# Fitting a nanobody to an SCP2 domain

How does one protein hold a surface that is part oily and part polar? The site on this bacterial SCP2 domain-containing protein sets leucines and a phenylalanine beside a loop with exposed backbone and several charged side chains. A binder has to cover the nonpolar atoms without leaving buried polar groups unpaired.

The target sequence: MIADIFASLDQHFQPQALQKPQSYYFSIDDQKKTVLLSPEGCRVEEGKTLENADCVCKTSAEFFLKVWNDCYQPSLSDFLTGRIKSNNPDMLKLFLRAFSK

The starting nanobody, 126 residues long: QVQLQESGGGLVMTGGSLRLSCAVSGRTFSIYAMAWFRQAPGKEREFVSGMLSSFDGGYSADSVKDRFTISRDKTKNTVYLQMNSLKPEDTAVYYCAAVNEIGDGSLLKPEEFDYWGQGTQVTVSS

In silico complex, binder last:
């Protein structure tokens, strides 16, 4: 489940994947999460807690679970068709790498 | 504002090739996505090929995926559509489009794009 994934993110975070602090806002159907990643750790907050996160990601629970559980790499067509939307797809790639996905 | 100017259209025989150009000016650093659409007489605009500023490469509609390729020259602020193996059904006005912000819909839809060129006619004869 989406909520369970985000609740346990800090247990799987690999800080060596990051060079600097990065902020994320995820809108996954009705689940809204703000994630703060830094070399020092991972913090998850409910809802939109930052006005201007570095990376915004909007997708469905189904598509997110495909990426997270099935190792699916989002393609250009996925972004163009709107199955996943982000202002910074490269930062999404870094997010996935930070959790070995 | 972003301004778009298409060029490179014309009359070509079946099996021929054309390269369309879309010169981009104005606030070019804020563009999120660009795409080519086409409109044949009596039909709605349809997606041909598109790209995101953050990706290398493009995506083309199934009907043209083996024949049309979108590309970009960042130094010239120009987007191209290379059209090979042209067929009479490719005859249409071709439009370059751009958008700066993520919308709620699909980028395969013309409604998601805010900036449009004037179009360039491509006519493929038998």

All structures and binding effects here are computed, not measured, and may be mistaken. Residues are numbered sequentially along each chain, not by an antibody scheme.

The nanobody's CDR2 loop lies against the target's helical Leu76, Phe79 and Leu80, while CDR3 runs from the target's Leu80 and Thr81 to its Lys85–Asn87 loop. Each mutant is made from, and compared with, the template, meaning the best design so far.

## Contacts across the CDRs

What follows from Tyr32Leu + Phe55Glu + Gly103Gln + Leu108Tyr? Tyr32 hydrogen-bonds to the backbone of the target's Ser86, and Gly103 uses its own backbone to bond to the target's Lys85. Phe55 rests on the target's Leu76, Phe79 and Pro89, and Leu108 on its Leu80 and Thr81. Predicted affinity decreases sharply, and no reliable pose emerges. Putting a charge against nonpolar side chains is a plausible cause, but the four edits cannot be separated here.

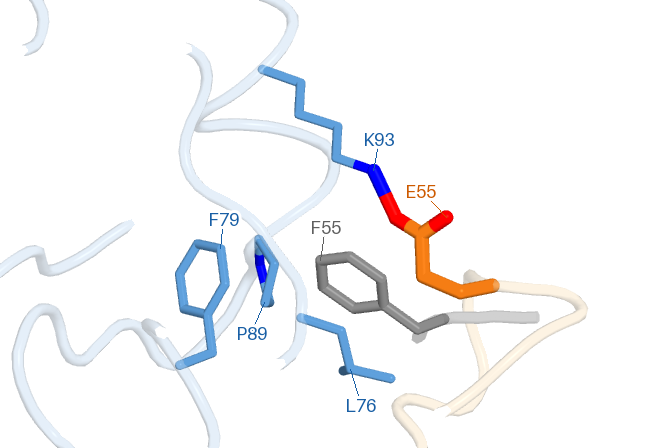
Phe55Glu near the target's Leu76, Phe79 and Pro89, with the old side chain in gray, the new one in orange and target residues in blue. Throughout, dashed lines are the polar contacts of just the one model drawn; the description keeps to bonds found in a majority of the models.

How does Ile102Tyr fare, where the isoleucine lies along the target's Lys85, Ser86 and Asn87? Predicted affinity is far higher, and this mutant becomes the template. Tyrosine touches the same residues, and the binder's Tyr32 now packs against the target's Asn87, although Ser106 loses its hydrogen bond to the target's Thr81 backbone. The broad ring probably covers this loop more fully, with a hydroxyl that suits polar surroundings.

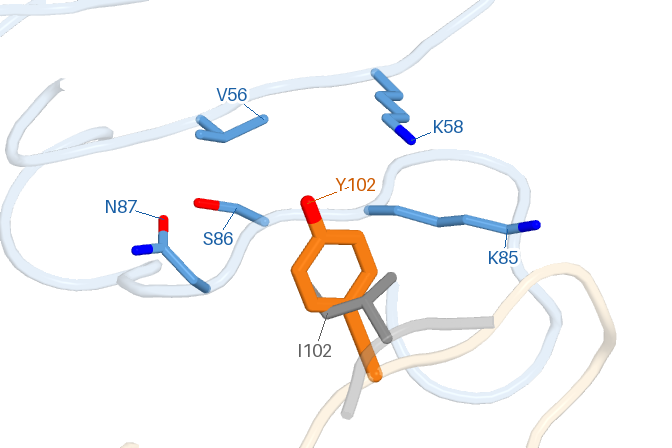
Ile102Tyr with the target's Lys85, Ser86 and Asn87.

What about Leu108Tyr alone, where the leucine now leans on the target's Thr81? The mutant ranks far worse and cannot be placed on the target with confidence. A rigid ring may be too bulky here. This edit is therefore costly even without its three earlier companions.

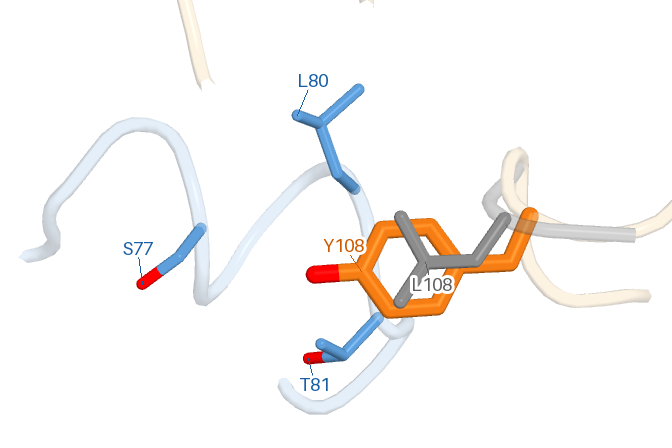
Leu108Tyr beside the target's Leu80 and Thr81.

## CDR2 at the hydrophobic patch

What does Phe55Gly do, given that the template's ring touches the target's Ser75, Leu76, Phe79 and Pro89? It is predicted to destabilize the complex greatly. Glycine keeps no lasting contact, and neighboring Ser54 comes away from the target's Pro89. The ring likely both buries nonpolar surface and steadies this part of CDR2.

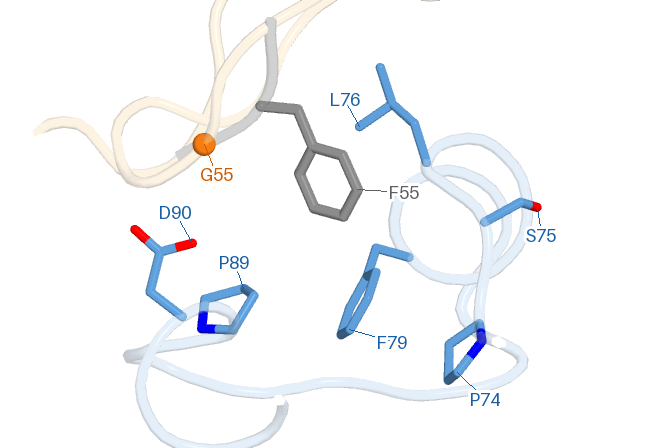
Phe55Gly with the target's Ser75, Leu76, Phe79 and Pro89.

Where does Met51Leu + Leu52Trp + Tyr102Gln + Ser106Asn lead? Met51 grazes the target's Leu80, and Leu52 sits on its Leu76, Phe79 and Leu80. Tyr102 covers the target's loop, while Ser106 bonds to the target's Leu80 backbone and touches its Thr81. A much weaker binder is expected, with no dependable pose. Crowding by tryptophan or loss of the tyrosine ring could each contribute.

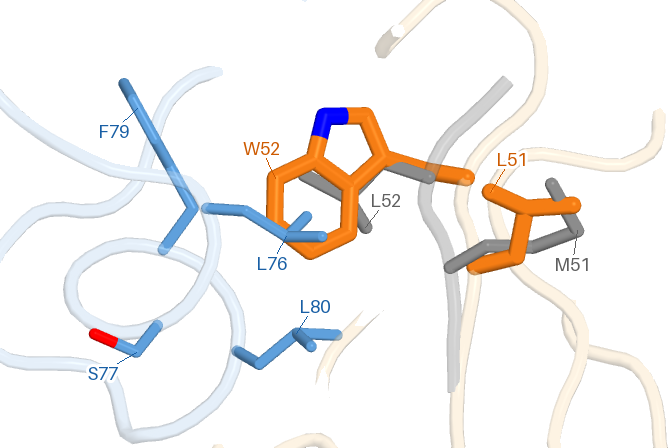
Leu52Trp and Met51Leu, overlaid on the template's pose, near the target's Leu76, Phe79 and Leu80.

And Leu52Gly, which removes the side chain lying on the target's Leu76, Phe79 and Leu80? Predicted affinity is far lower, and the model finds no convincing arrangement. Glycine may leave a gap and loosen CDR2. That argues for having a side chain here, without telling us which kind.

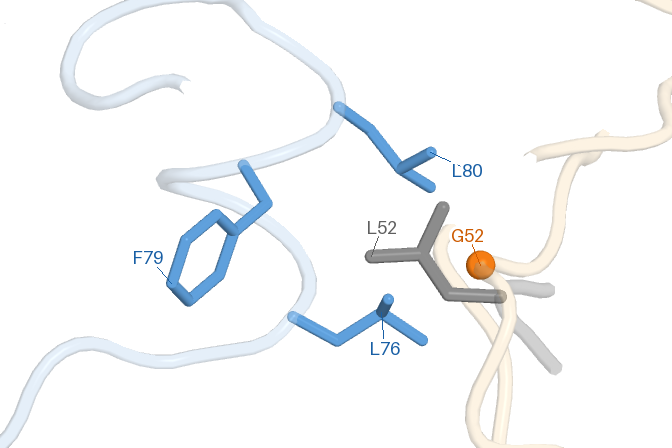
Leu52Gly facing the target's Leu76, Phe79 and Leu80.

## Along the target's helix

Leu107 packs against the target's Leu80, and the two share a backbone-to-backbone hydrogen bond. What happens with Leu107Val? The mutant ranks much worse and has no trustworthy pose. Valine is shorter and branches at the beta carbon, next to the backbone, so it may disturb both the packing and the bond.

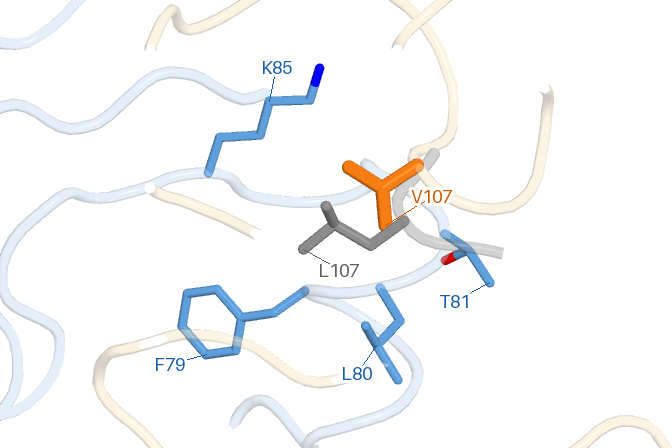
Leu107Val near the target's Phe79, Leu80 and Thr81.

How does Leu107Pro affect the same pairing with the target's Leu80? Predicted affinity drops steeply, again with the pose unresolved. Proline lacks an amide hydrogen and restricts the backbone, which probably suits it poorly to a contact made partly through the main chain.

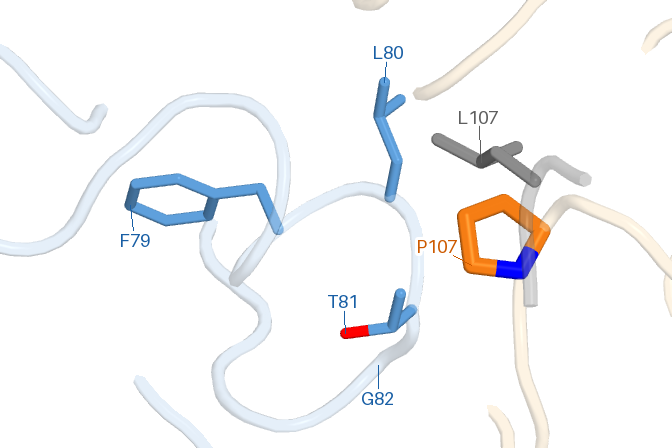
Leu107Pro near the target's Phe79, Leu80 and Thr81.

What of Phe55Val, a smaller nonpolar group in place of the ring on the target's Ser75, Leu76, Phe79 and Pro89? Predicted affinity is lower, though the loss is milder than with glycine. Valine reaches only the target's Pro89, which Ser54 no longer touches, while Leu108 gains contact with the target's Leu80. Being nonpolar is apparently not enough without the reach to span the patch.

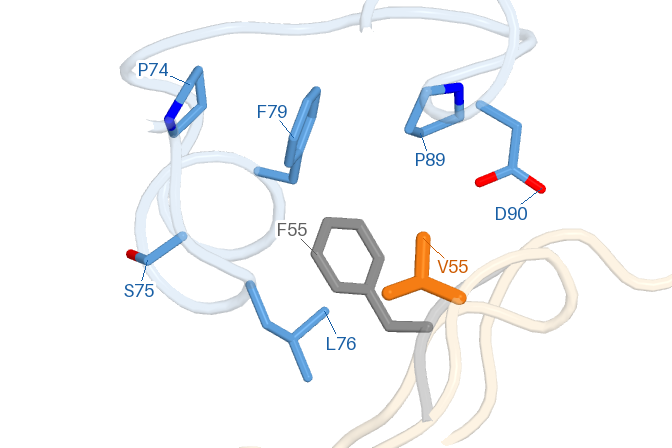
Phe55Val with the target's Leu76, Phe79 and Pro89.

## Around the target's loop and Pro89

What comes of Leu52Pro + Ser54Arg + Gly58Tyr + Tyr102Pro? Leu52 lies on the target's hydrophobic patch, Ser54 on its Pro89 and Tyr102 along its loop, while the binder's Gly58 just brushes the target's Leu76. The combination is predicted to destabilize the complex severely, and no binding geometry is assured. Two prolines and two large side chains could distort both loops, but no single edit can be blamed.

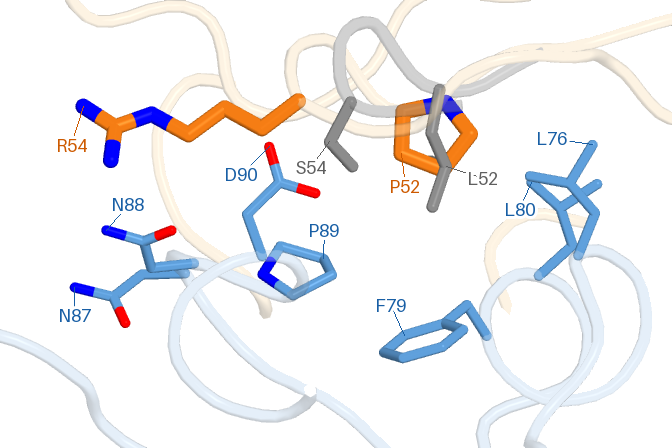
Leu52Pro and Ser54Arg near the target's Leu76, Phe79, Leu80, Pro89 and Asp90.

What does Ser54Gly alone do to a position that rests on the target's Pro89? The mutant is expected to be a weaker binder. Glycine only skims the target's Asp90, and Tyr32 loses its packing on the target's Asn87. Serine's small side chain seems to help seat this edge of the interface.

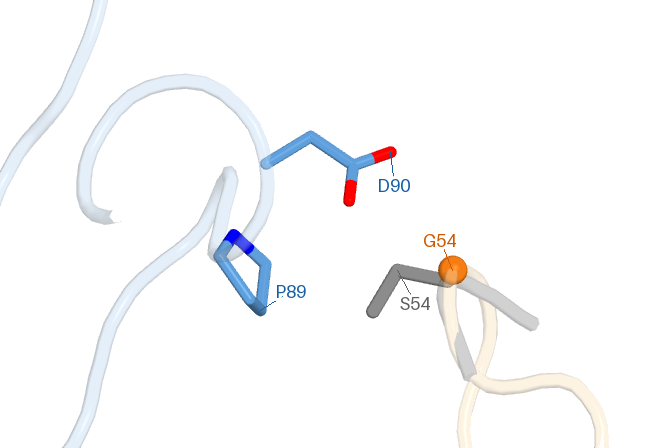
Ser54Gly beside the target's Pro89 and Asp90.

How does Tyr102Asn compare, trading the ring along the target's Lys85, Ser86 and Asn87 for a small amide? It ranks far worse. Asparagine touches and hydrogen-bonds to the target's Lys85, but leaves Ser86 and Asn87. The binder also gains a salt bridge from Asp104 to the target's Lys58 and a backbone bond from Gly105 to the target's Lys85. Exposed polar pairs compete with water, which may be why these do not make up for the lost coverage.

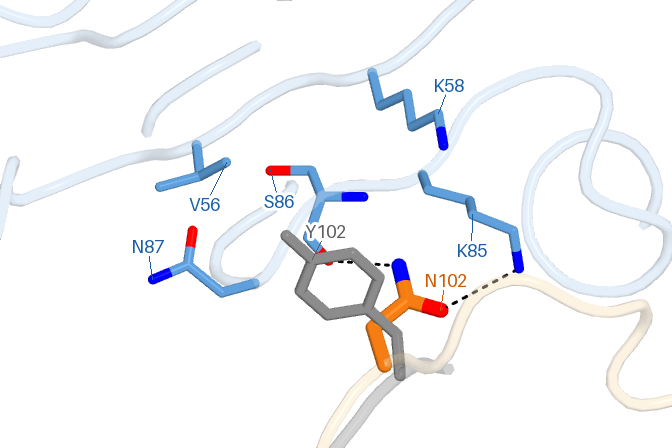
Tyr102Asn with the target's Lys58, Lys85, Ser86 and Asn87.

What about Leu107Ile, an isomer of the residue that packs on and bonds to the target's Leu80? Predicted affinity decreases greatly, and no pose is well supported. Size and hydrophobicity hardly change, so shape is the likely issue. Isoleucine, valine and proline all constrain the backbone more than leucine does.

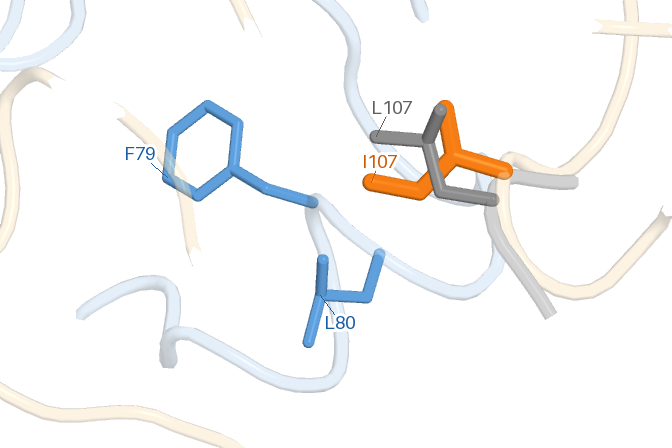
Leu107Ile beside the target's Phe79 and Leu80.

What results from Ser54Asn + Gly58His + Tyr59Phe + Tyr102Lys? Ser54 meets the target's Pro89, the binder's Gly58 grazes the target's Leu76, Tyr59 lies over the target's Leu76, Ser77 and Leu80, and Tyr102 covers its loop. Predicted affinity is much lower. Phe59 keeps the tyrosine's contacts, and His58 stays marginal. Asn54 scarcely reaches the target's Pro89 and Asp90, Lys102 scarcely reaches its Lys85, and Tyr32 leaves its Asn87. Losing the ring at 102 is a likely contributor, though it is not isolated here.

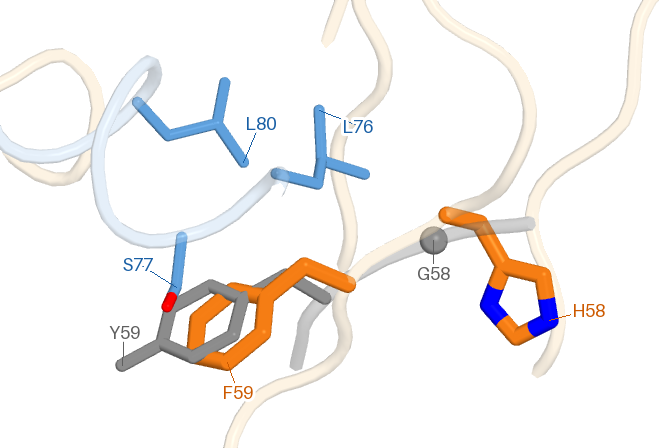
Tyr59Phe and Gly58His near the target's Leu76, Ser77 and Leu80.

And Ser54Glu, which puts an acid where serine touches the target's Pro89? The mutant ranks worse. Glutamate lands close to the target's Asp90, and Tyr32 again parts from the target's Asn87. Repulsion probably contributes, but since glycine also fares worse, losing serine's fit may matter too.

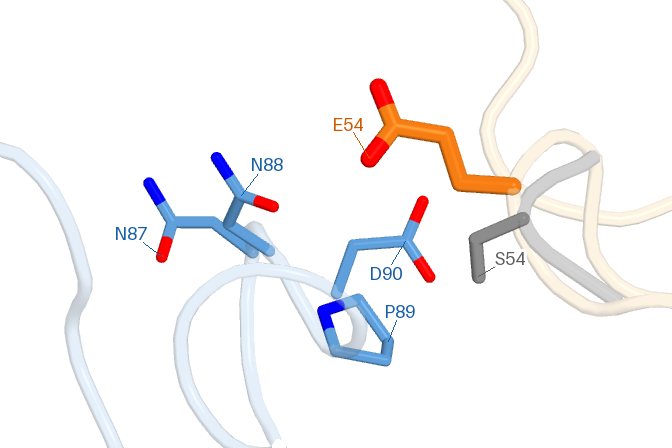
Ser54Glu near the target's Pro89 and Asp90.

## Residues flanking the contact surface

The binder's Gly50 only just reaches the target's Leu76 and Leu80. What does Gly50Arg bring? A far weaker binder is expected, and its placement is uncertain. A long, charged side chain probably finds neither room nor a partner beside these leucines, so a faint contact need not mean free space.

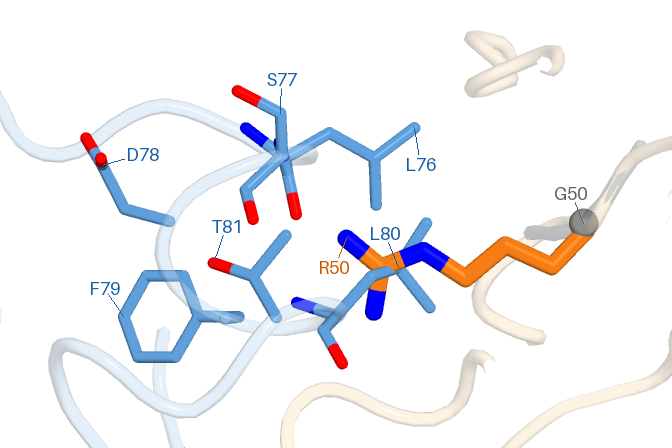
Gly50Arg, overlaid on the template's pose, near the target's Leu76 and Leu80.

What is the effect of Leu52Gln + Gly57Ser + Pro110Ala + Phe113Tyr? Leu52 sits on the target's Leu76, Phe79 and Leu80, Gly57 brushes its Leu76, and Pro110 and Phe113 make no persistent contact. Predicted affinity increases, and this mutant becomes the template, with all four edits. Gln52 packs on the target's Pro89, which Phe55 gives up, and Gly105 gains a backbone bond to the target's Lys85. Ser57 remains peripheral, and Ala110 and Tyr113 stay off the target. No one edit can take the credit, but in this setting position 52 need not be hydrophobic.

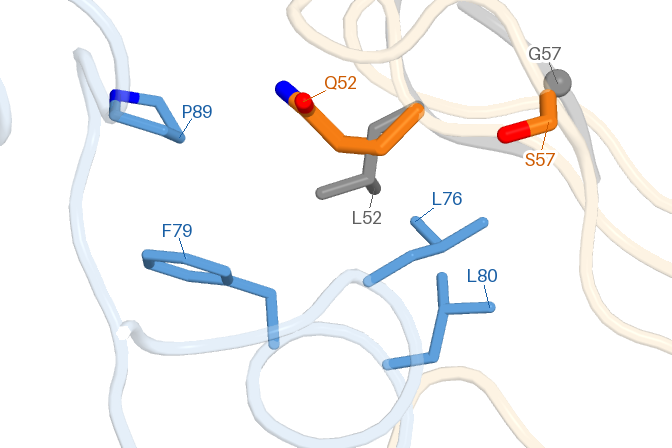
Leu52Gln and Gly57Ser with the target's Leu76, Phe79, Leu80 and Pro89.

What does Glu101Asp do, shortening an acid that has no stable contact with the target? It is predicted to stabilize the complex, and the mutant takes over as the template. Asp101 also stays off the target, but Tyr102 gains a backbone hydrogen bond to the target's Lys85 as Asp104 loses one. CDR3 may settle differently, though this exchange does not by itself explain the gain.

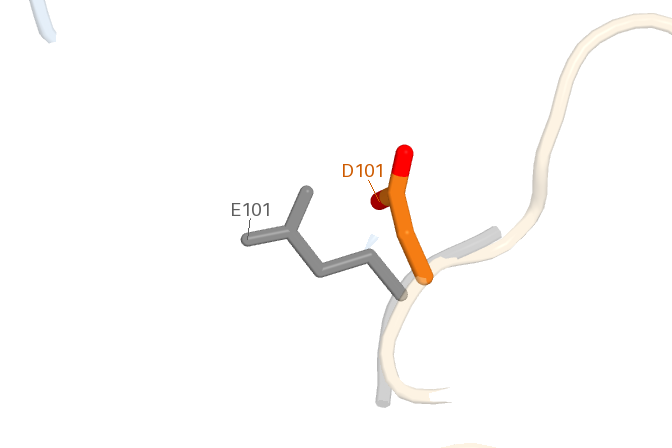
Glu101Asp, with no target residue near enough to be drawn.

What happens with Leu108Trp, where the leucine rests on the target's Thr81? Predicted affinity is far lower, and no credible pose is found. As with tyrosine, a large aromatic group probably does not fit this spot.

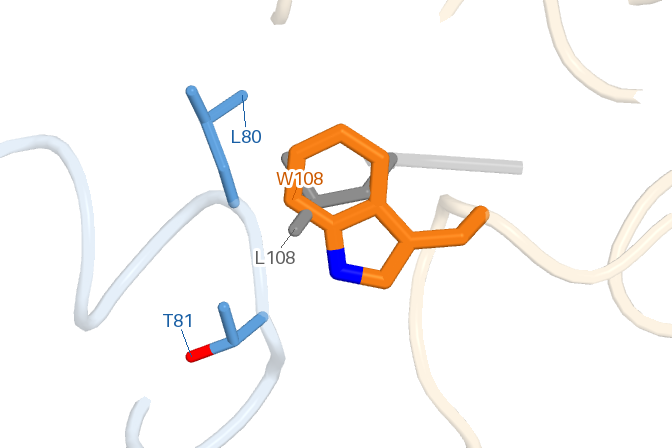
Leu108Trp beside the target's Leu80 and Thr81.

## The assembled interface

The best design carries Ile102Tyr, Leu52Gln + Gly57Ser + Pro110Ala + Phe113Tyr, and Glu101Asp. It ranks far better than the start, and its interface is predicted with confidence.

Its sequence: QVQLQESGGGLVMTGGSLRLSCAVSGRTFSIYAMAWFRQAPGKEREFVSGMQSSFDSGYSADSVKDRFTISRDKTKNTVYLQMNSLKPEDTAVYYCAAVNDYGDGSLLKAEEYDYWGQGTQVTVSS

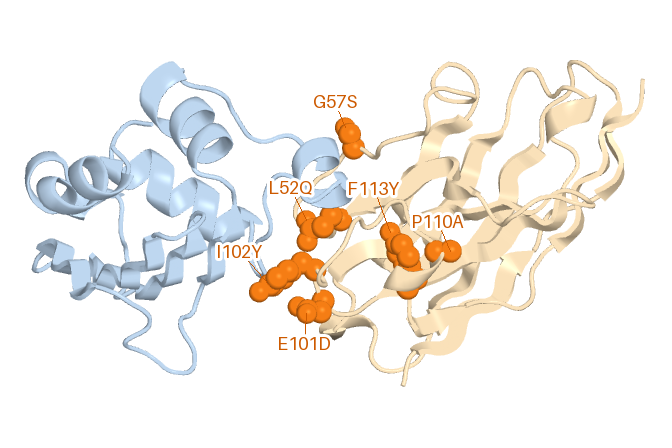
The final complex, with the target in pale blue, the binder in pale orange and side chains that differ from the start as orange spheres.

What, then, does this target want? At its hydrophobic helix, the predictions favor a large nonpolar ring at binder position 55, covering the target's Leu76 and Phe79, with Tyr59 retained alongside. They favor leucine at 107, paired through its backbone with the target's Leu80, and leucine at 108 against the target's Thr81.

Along the target's Lys85–Asn87 loop, they favor tyrosine at 102, accompanied by Tyr32 and by backbone hydrogen bonds from CDR3 to the target's Lys85. Aspartate is preferred to glutamate at 101, just outside the contact. At the target's Pro89, they favor a small serine at 54, which in the final model also hydrogen-bonds to the target's Asp90. Glutamine serves at 52, at least with its companion edits.

The predictions argue against glycine at 52, 54 or 55, arginine at 50, an acid beside the target's Asp90, beta branching or proline at 107, and large aromatics at 108. They also argue against giving up the rings at 55 and 102, even when a smaller residue brings new polar contacts.